# Fitting a nanobody to an acidic site with a hydrophobic patch

This site asks a binder to cover aromatic rings and small nonpolar side chains while accommodating the aspartates and glutamates beside them, whose charges are costly to remove from water. The mostly helical surface belongs to a putative addiction module antidote protein from Hyphomicrobiales.

Target sequence: MTIKTIPYDPADDLTDEQDQVEFLAEAFASGDQKFIAAALGAVARARGMSMIAEKAGVTRPALYKALSEAGDPQLSTLLGVVHALGLRLAVEPLAHSAE

Starting nanobody: QVQLQESGGGLVQPGGSLRLSCAASGLKFIWFTMSWVRQAPGEGREWVSSISFRGFQTWYADSVKGRFTIARDNVKNTLYLLMDSLKSDDTAVYYCAKGKGPRPRGEFDYWGQGTQVTVSS

Folding the sequences together gives this model.
Amino acid sequence: MTIKTIPYDPADDLTDEQDQVEFLAEAFASGDQKFIAAALGAVARARGMSMIAEKAGVTRPALYKALSEAGDPQLSTLLGVVHALGLRLAVEPLAHSAE
Amino acid sequence: QVQLQESGGGLVQPGGSLRLSCAASGLKFIWFTMSWVRQAPGEGREWVSSISFRGFQTWYADSVKGRFTIARDNVKNTLYLLMDSLKSDDTAVYYCAKGKGPRPRGEFDYWGQGTQVTVSS
């Protein structure tokens, strides 16, 4: 078998909008800030980074930086990206299930 | 390179139990929905079960619901399939597989070598 190095960008697997929503929902459910930022970045790349940056009111370089594992996007950037993707955030209690 | 290595197969009696493992390397495991797919002798491949990349959602084929449990350990980069109440119909080579995207769609772009499970009296 031929050995093959495969660089992976999750955006390559996120071409369907329903997949993008499910991907983000799971990322947000994790509560992991660095993972959430990277997941938003993957979806933004799948949709078109220039378009998302424009709709979110930031430059492309700023968006790439904010939506990386090392990024810490401001709330305004986060909300702008979510809205540019045609989505909104909602909150749910961390209530335990009724027995 | 992406490598998926299954283990834990073997010969077991009907009604028995078995745990399969799949060690993943060469990829960021926590970015992938992972699946088990099986192939019985002389038959096509049959999807068995999938688990979302953080483990919050699981899916099972009707033929295995209630008997099989999929799990993952994202620290050890390992996928599991716990098989209980095994039947002769479960005899197959079991493959660990990675699909395209977060939902199970029956399309897989990486496969392991497989591990043989044989259920016989």

All structures and outcomes here are computed predictions, and none was measured. Residues are numbered sequentially along each chain, without an antibody numbering scheme. Each step edits the incumbent, the best design so far, and is compared with it.

## Step 1: W31Y + P102L

W31Y + P102L is expected to reduce affinity, so the starting design remains the incumbent. In that design, Trp31 of CDR1 lies against target Pro10, Phe23, Phe35, Ala38 and Ala39, while Pro102 of CDR3 meets target Leu14, Asp19 and Phe23. Tyrosine may cover the nonpolar patch less well than tryptophan, but the variant cannot be placed reliably, and neither edit is isolated.

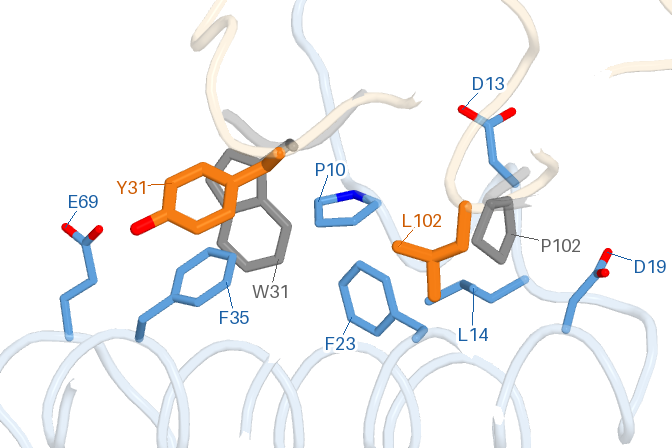
W31Y + P102L laid onto the earlier pose, with old side chains gray, new ones orange, and target residues, including Pro10, Leu14, Phe23 and Phe35, blue. These views use one predicted model apiece and draw its polar contacts as dashes; only those that persist from model to model count as bonds in the text.

## Step 2: K28P

K28P is expected to leave affinity about the same, and the incumbent stays. In CDR1, Lys28 forms a salt bridge with target Glu69, whereas proline rests against target Tyr8. Exposed salt bridges often contribute little, so a small nonpolar contact may be an even trade.

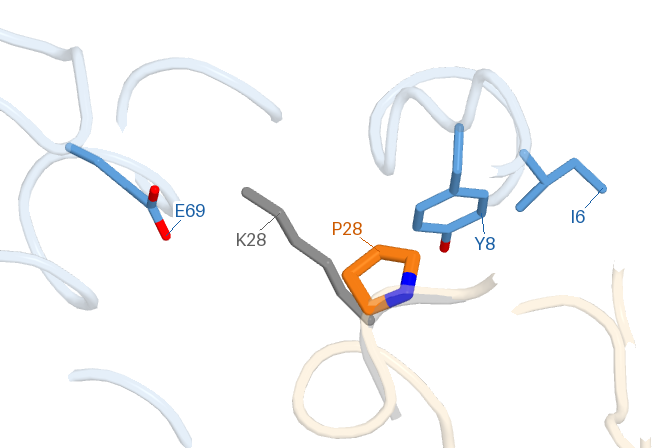
K28P with target Ile6, Tyr8 and Glu69.

## Step 3: K28P + P102V

Together, K28P + P102V are expected to enhance affinity, and both enter the incumbent. Binder Pro28 again trades the bridge to target Glu69 for contact with Tyr8. In CDR3, Val102 lies against target Glu22 and Phe23, where proline meets Leu14, Asp19 and Phe23. Since K28P alone is neutral, the gain points to valine, at least alongside Pro28. Its compact branched side chain, or a backbone freed from the proline ring, may fit better beside target Phe23.

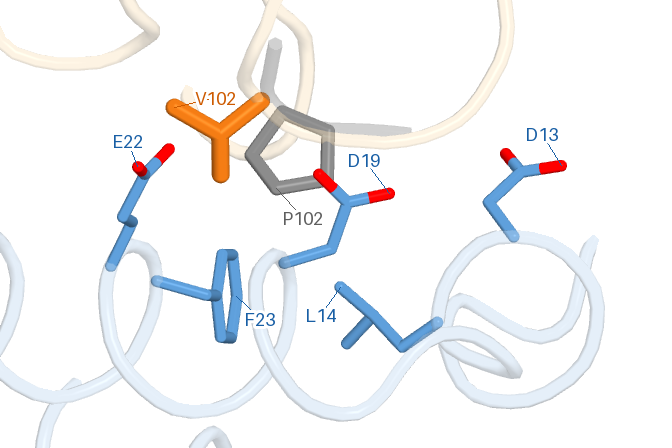
P102V among target Asp13, Leu14, Asp19, Glu22 and Phe23.

## Step 4: I30G + F56A

I30G + F56A is expected to enhance affinity and is carried forward. Binder Ile30 presses on target Phe35, which glycine only grazes. In CDR2, Ala56 keeps the packing and backbone hydrogen bond to target Glu26 but gives up phenylalanine's contacts with Ala29 and Ser30. Elsewhere, binder Lys98 gains a hydrogen bond to target Tyr8, and binder Arg54 loses touch with target Ser30. Less bulk may let the loops settle better, though this step cannot apportion the credit.

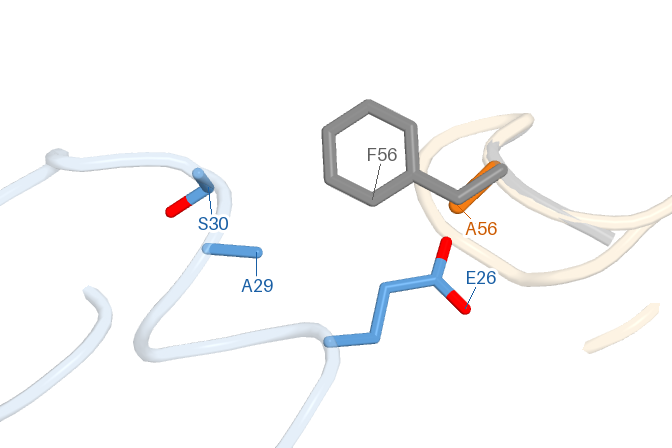
F56A beside target Glu26, Ala29 and Ser30.

## Step 5: R103Y

The single edit R103Y is expected to reduce affinity and is dropped. Arg103 in CDR3 forms a salt bridge with target Glu22. With tyrosine, the nanobody adopts a different pose, and the new ring lies on target Pro10. A positive charge here plausibly helps orient the loop on the acidic surface.

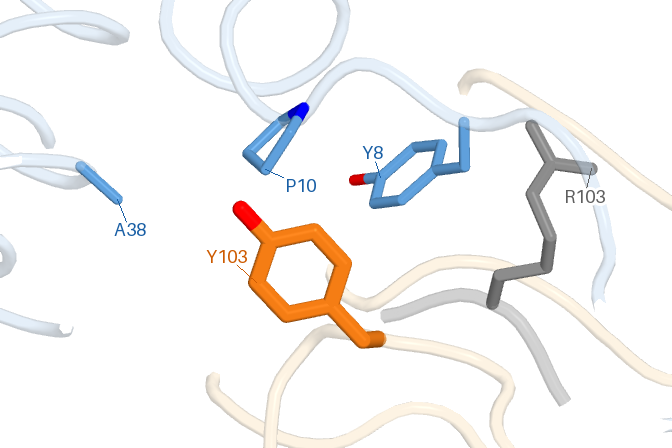
R103Y, with the old binder laid onto the new pose, near target Tyr8, Pro10 and Ala38.

## Step 6: W31F + R54T

With W31F + R54T, reduced affinity is expected, and the incumbent stands. Binder Phe31 retains target Pro10, Phe23, Phe35 and Ala38 but lacks tryptophan's reach to Ala39 and Ala42. Binder Thr54 keeps its hold on target Glu26 and adds a hydrogen bond there, but loses arginine's packing on target Phe35 and salt bridge with Asp32.

Binder Gly55 and Ala56 also release target Glu26. New contacts from binder Pro28 to target Pro10 and from binder Gln57 to target Glu26 apparently do not compensate. Either edit could be responsible.

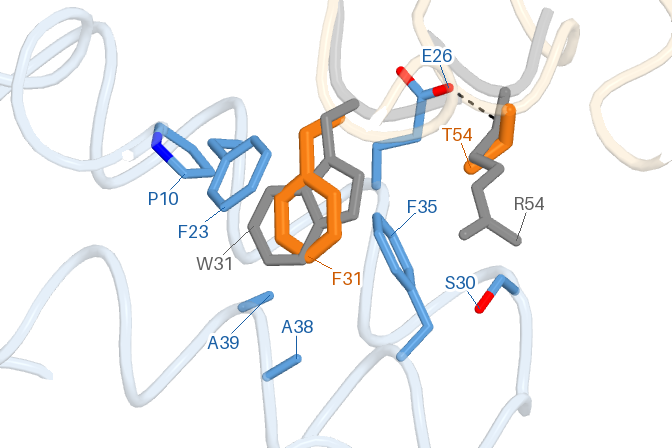
W31F + R54T with target residues including Pro10, Phe23, Glu26, Phe35 and Ala39.

## Step 7: Y110R

Y110R is expected to reduce affinity and is not kept. Tyr110 in CDR3 only brushes target Tyr8, and arginine finds no lasting partner, while binder Arg103 gains packing on target Glu22. These small changes do not explain the loss.

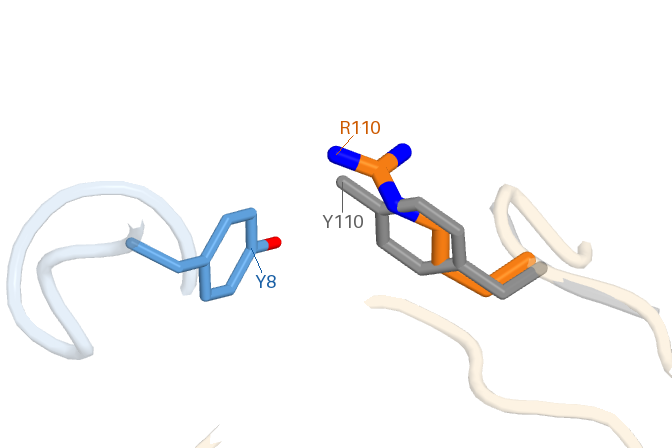
Y110R near target Tyr8.

## Step 8: G55R + K98L

G55R + K98L is expected to reduce affinity sharply, leaving the incumbent in place. Binder Gly55 makes a backbone hydrogen bond to target Glu26. Binder Lys98 packs against and hydrogen-bonds to target Tyr8, and pairs with target Asp13. The variant has no dependable pose. Leucine cannot supply lysine's polar interactions, and arginine may strain a loop suited to glycine, but the effects are not separated.

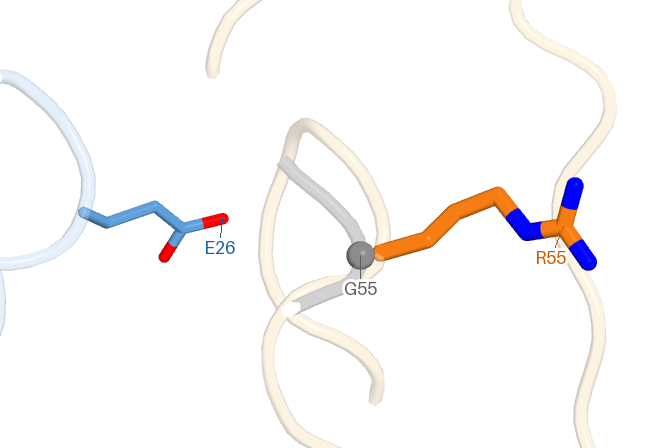
G55R beside target Glu26.

## Step 9: S52I + R54G

For S52I + R54G, the expectation is greatly reduced affinity, and neither edit is retained. Binder Ser52 and the backbone of Arg54 hydrogen-bond to target Glu26, and the arginine also reaches target Phe35 and Asp32. The variant's placement is uncertain. Losing the serine hydroxyl, the arginine side chain or both could undo the grip of CDR2.

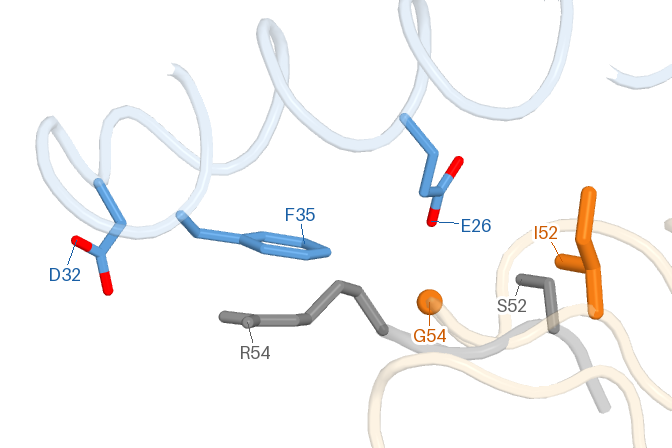
S52I + R54G with target Glu26, Asp32 and Phe35.

## Step 10: F32L

F32L is expected to enhance affinity and joins the incumbent. In CDR1, Phe32 contacts target Tyr8, Pro10 and Asp13, while leucine keeps only Tyr8. Binder Leu27 now packs against target Tyr8, binder Phe53 reaches target Ala27, and binder Gln57 hydrogen-bonds to target Glu22.

In exchange, binder Lys98 loses its hydrogen bond to target Tyr8, and target Asp13 loses packing from binder Lys100 and a backbone-to-backbone bond with binder Gly101. The smaller side chain may allow a better overall fit, a benefit its own contacts would not reveal.

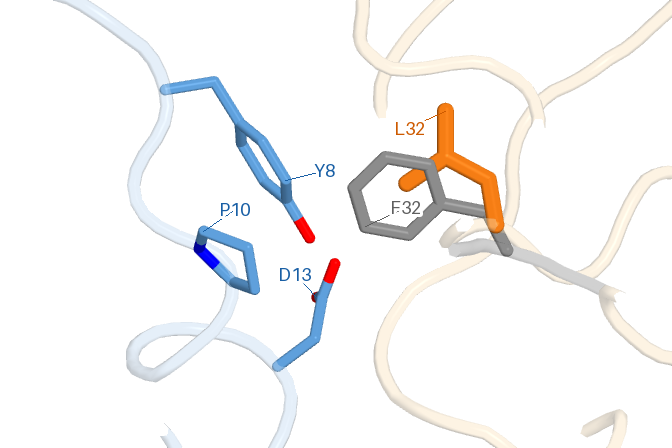
F32L among target Tyr8, Pro10 and Asp13.

## Step 11: S52R + F53S

The pair S52R + F53S is expected to reduce affinity greatly and is set aside. Binder Arg52 replaces serine's hydrogen bond to target Glu26 with packing there and a salt bridge to Glu22. Binder Ser53 hydrogen-bonds to target Glu26 but gives up phenylalanine's packing on Phe23, Glu26, Ala27 and Phe35. Hydrogen bonds also disappear from binder Gln57 to target Glu22 and from the binder's Val102 and Arg103 backbones to target Asp19. The new polar contacts seem a poor substitute for those bonds and the aromatic packing.

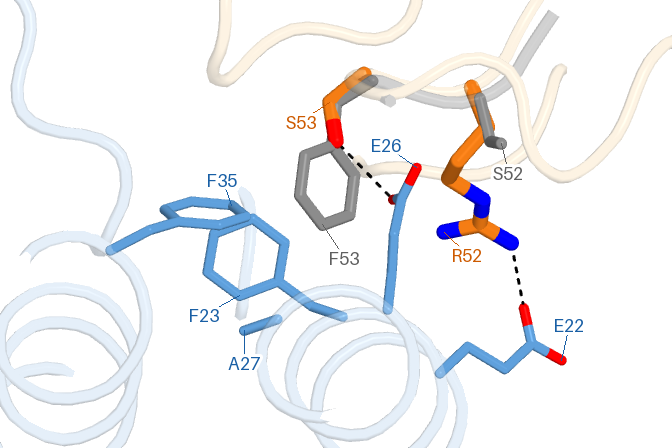
S52R + F53S with target Glu22, Phe23, Glu26, Ala27 and Phe35.

## Step 12: L27Y + R103N

L27Y + R103N is expected to reduce affinity by a wide margin, so the incumbent holds. Binder Leu27 rests on target Tyr8. Binder Arg103 bridges to target Asp16 and Asp19, lies along Gln18 and Glu22, and bonds through its backbone to Asp19. No trustworthy pose emerges for the variant. Short, neutral asparagine cannot form those salt bridges, which agrees with step 5, although the bulkier residue at binder position 27 may contribute.

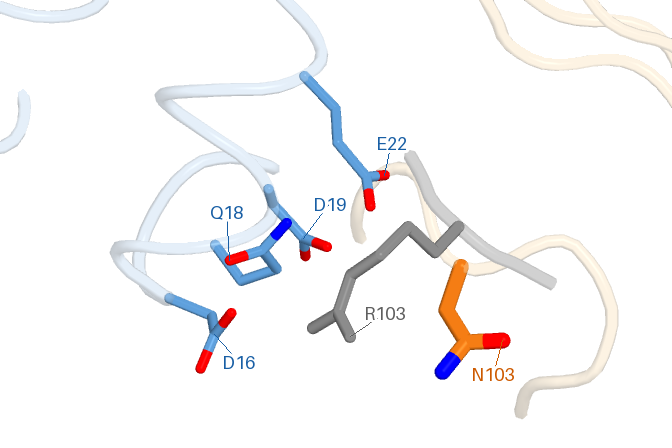
R103N among target Asp16, Gln18, Asp19 and Glu22.

## Step 13: G30I

Restoring isoleucine with G30I is expected to reduce affinity sharply, and glycine stays. Binder Ile30 packs against target Phe35, which Gly30 hardly reaches, so added contact is no guarantee of improvement. The branched side chain may crowd its neighbour Trp31 or disfavor a loop shape open to glycine. This isolated reversal suggests that I30G contributes to the gain in step 4.

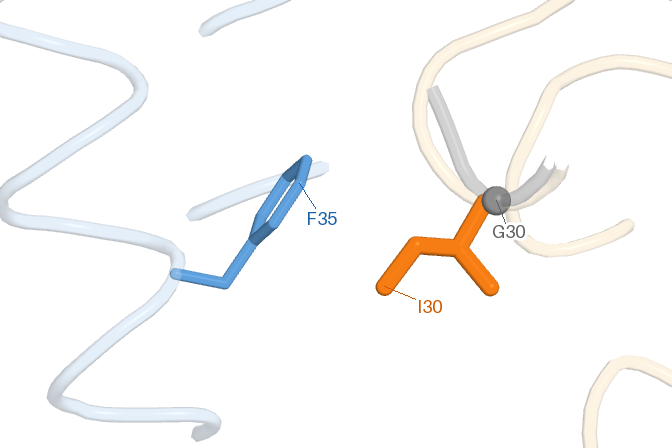
G30I beside target Phe35.

## Step 14: W31F + R54F

W31F + R54F is expected to reduce affinity greatly, and both edits are discarded. Binder Trp31 spans the target's nonpolar patch, including Ala39 and Ala42, while binder Arg54 engages target Glu26, Phe35 and Asp32. The variant cannot be positioned with confidence. As in step 6, a smaller ring and a lost charge are plausible causes, but neither is tested alone.

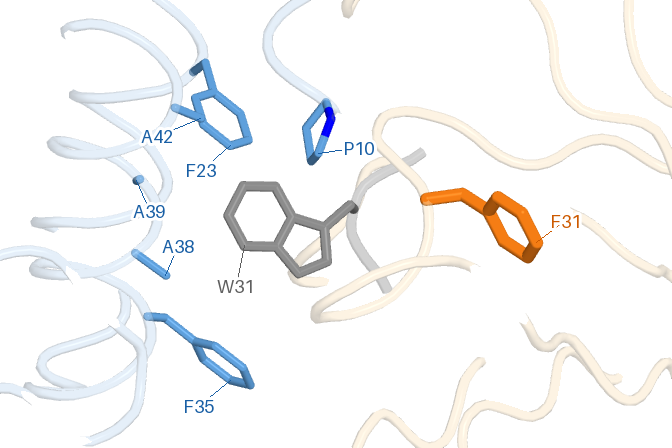
W31F with target Pro10, Phe23, Phe35, Ala38, Ala39 and Ala42.

## Step 15: V102N

From V102N, a large reduction in affinity is expected, so valine is retained. Binder Val102 packs against target Asp19 and Phe23 and makes a backbone hydrogen bond to Asp19, whereas asparagine lies against target Asp13. Binder Arg103 loses its packing on target Gln18 and backbone bond to Asp19, and binder Gln57 releases target Glu22. Binder Arg54 and Lys98 gain contacts with target Ser30 and Tyr8, respectively. A polar amide probably suits the surface of target Phe23 poorly, unsettling CDR3.

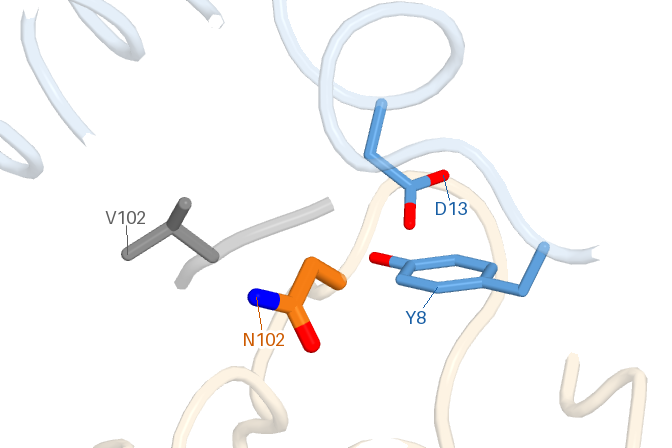
V102N, with the old binder laid onto the new pose, near target Tyr8 and Asp13.

## Step 16: P28L + D109G

P28L + D109G is expected to reduce affinity steeply and is not adopted. Binder Leu28 only skims target Tyr8, where proline packs. Binder Asp109 sits near the like charge of target Asp13, and glycine makes no persistent contact. Binder Leu27, Trp31 and Gln57 lose target Tyr8, Ala42 and Glu22, respectively. Any relief of repulsion appears outweighed, perhaps because both edits make their loops more flexible.

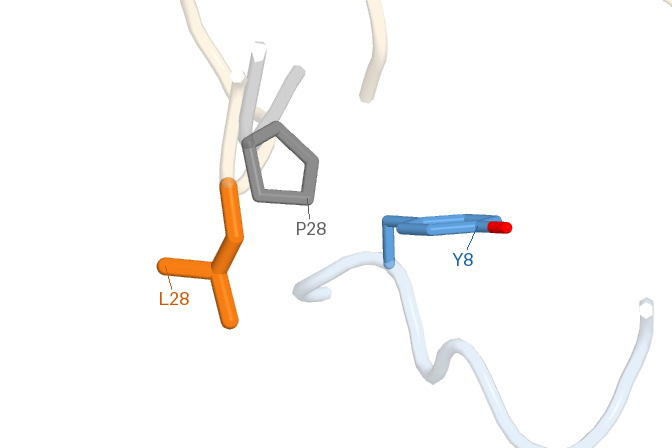
P28L beside target Tyr8.

## Step 17: F53P + R103Q

Combined, F53P + R103Q are expected to reduce affinity greatly, and the incumbent is unchanged. Binder Phe53 covers target Phe23, Glu26, Ala27 and Phe35, and binder Arg103 pairs with target Asp16 and Asp19. The variant yields no reliable pose. Proline removes the aromatic ring and constrains the backbone, while glutamine removes the charge, and either could account for the loss.

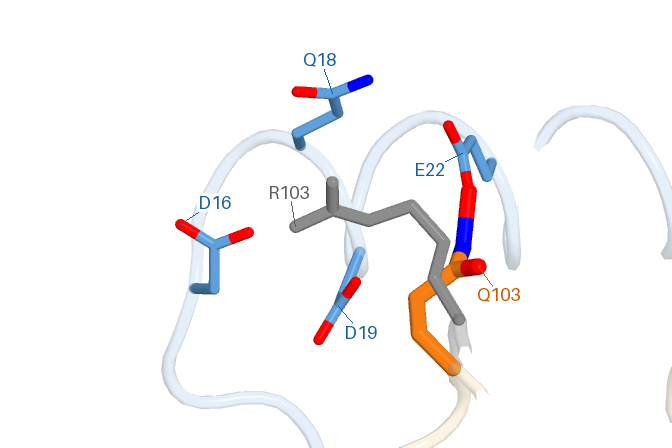
R103Q among target Asp16, Gln18, Asp19 and Glu22.

## The best design

The best variant is the incumbent from step 10, carrying K28P + I30G + F32L + F56A + P102V. These edits are expected to enhance affinity greatly over the start, and the interface is predicted with confidence.

Final sequence: QVQLQESGGGLVQPGGSLRLSCAASGLPFGWLTMSWVRQAPGEGREWVSSISFRGAQTWYADSVKGRFTIARDNVKNTLYLLMDSLKSDDTAVYYCAKGKGVRPRGEFDYWGQGTQVTVSS

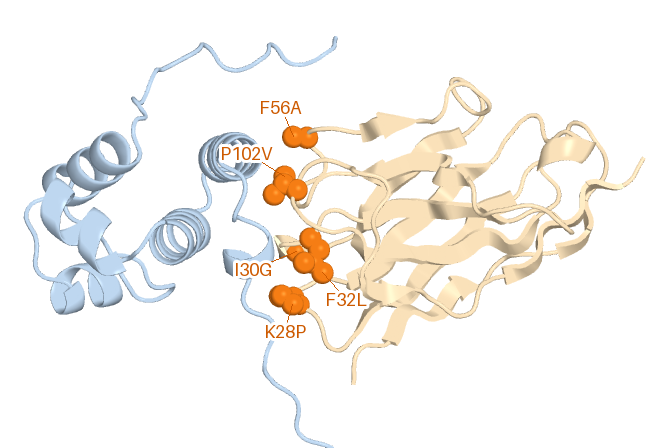
The final complex, with the target pale blue, the binder pale orange and side chains that differ from the start as orange spheres.

## What this target wants from a binder

The predictions favor large aromatic side chains over the patch around target Phe23 and Phe35, supplied by binder Trp31 and Phe53, with compact, nonpolar Val102 alongside. Support for the aromatics comes from their contacts and from paired edits, while valine is tested more directly. Binder Leu27, Pro28 and Leu32 give target Tyr8 nonpolar company.

On the acidic surface, the favored designs place charges and hydrogen bond donors precisely. Binder Arg103 pairs with target Asp16 and Asp19, binder Arg105 with target Asp19, and binder Lys98 with target Asp13. In CDR2, Ser52 and the backbone of residues 54 to 56 hold target Glu26, while Arg54 reaches target Asp32 and Gln57 bonds to target Glu22.

Next to binder Trp31, the predictions prefer less bulk: glycine over isoleucine at 30 and leucine over phenylalanine at 32. Alanine suffices at 56. They disfavor asparagine at 102 and every variant tried that removes the charge at 103, shrinks or removes the aromatic rings at 31 or 53, or replaces Ser52 or Arg54. Extra positive charge is no shortcut on this acidic target, since each variant that adds an arginine is expected to reduce affinity.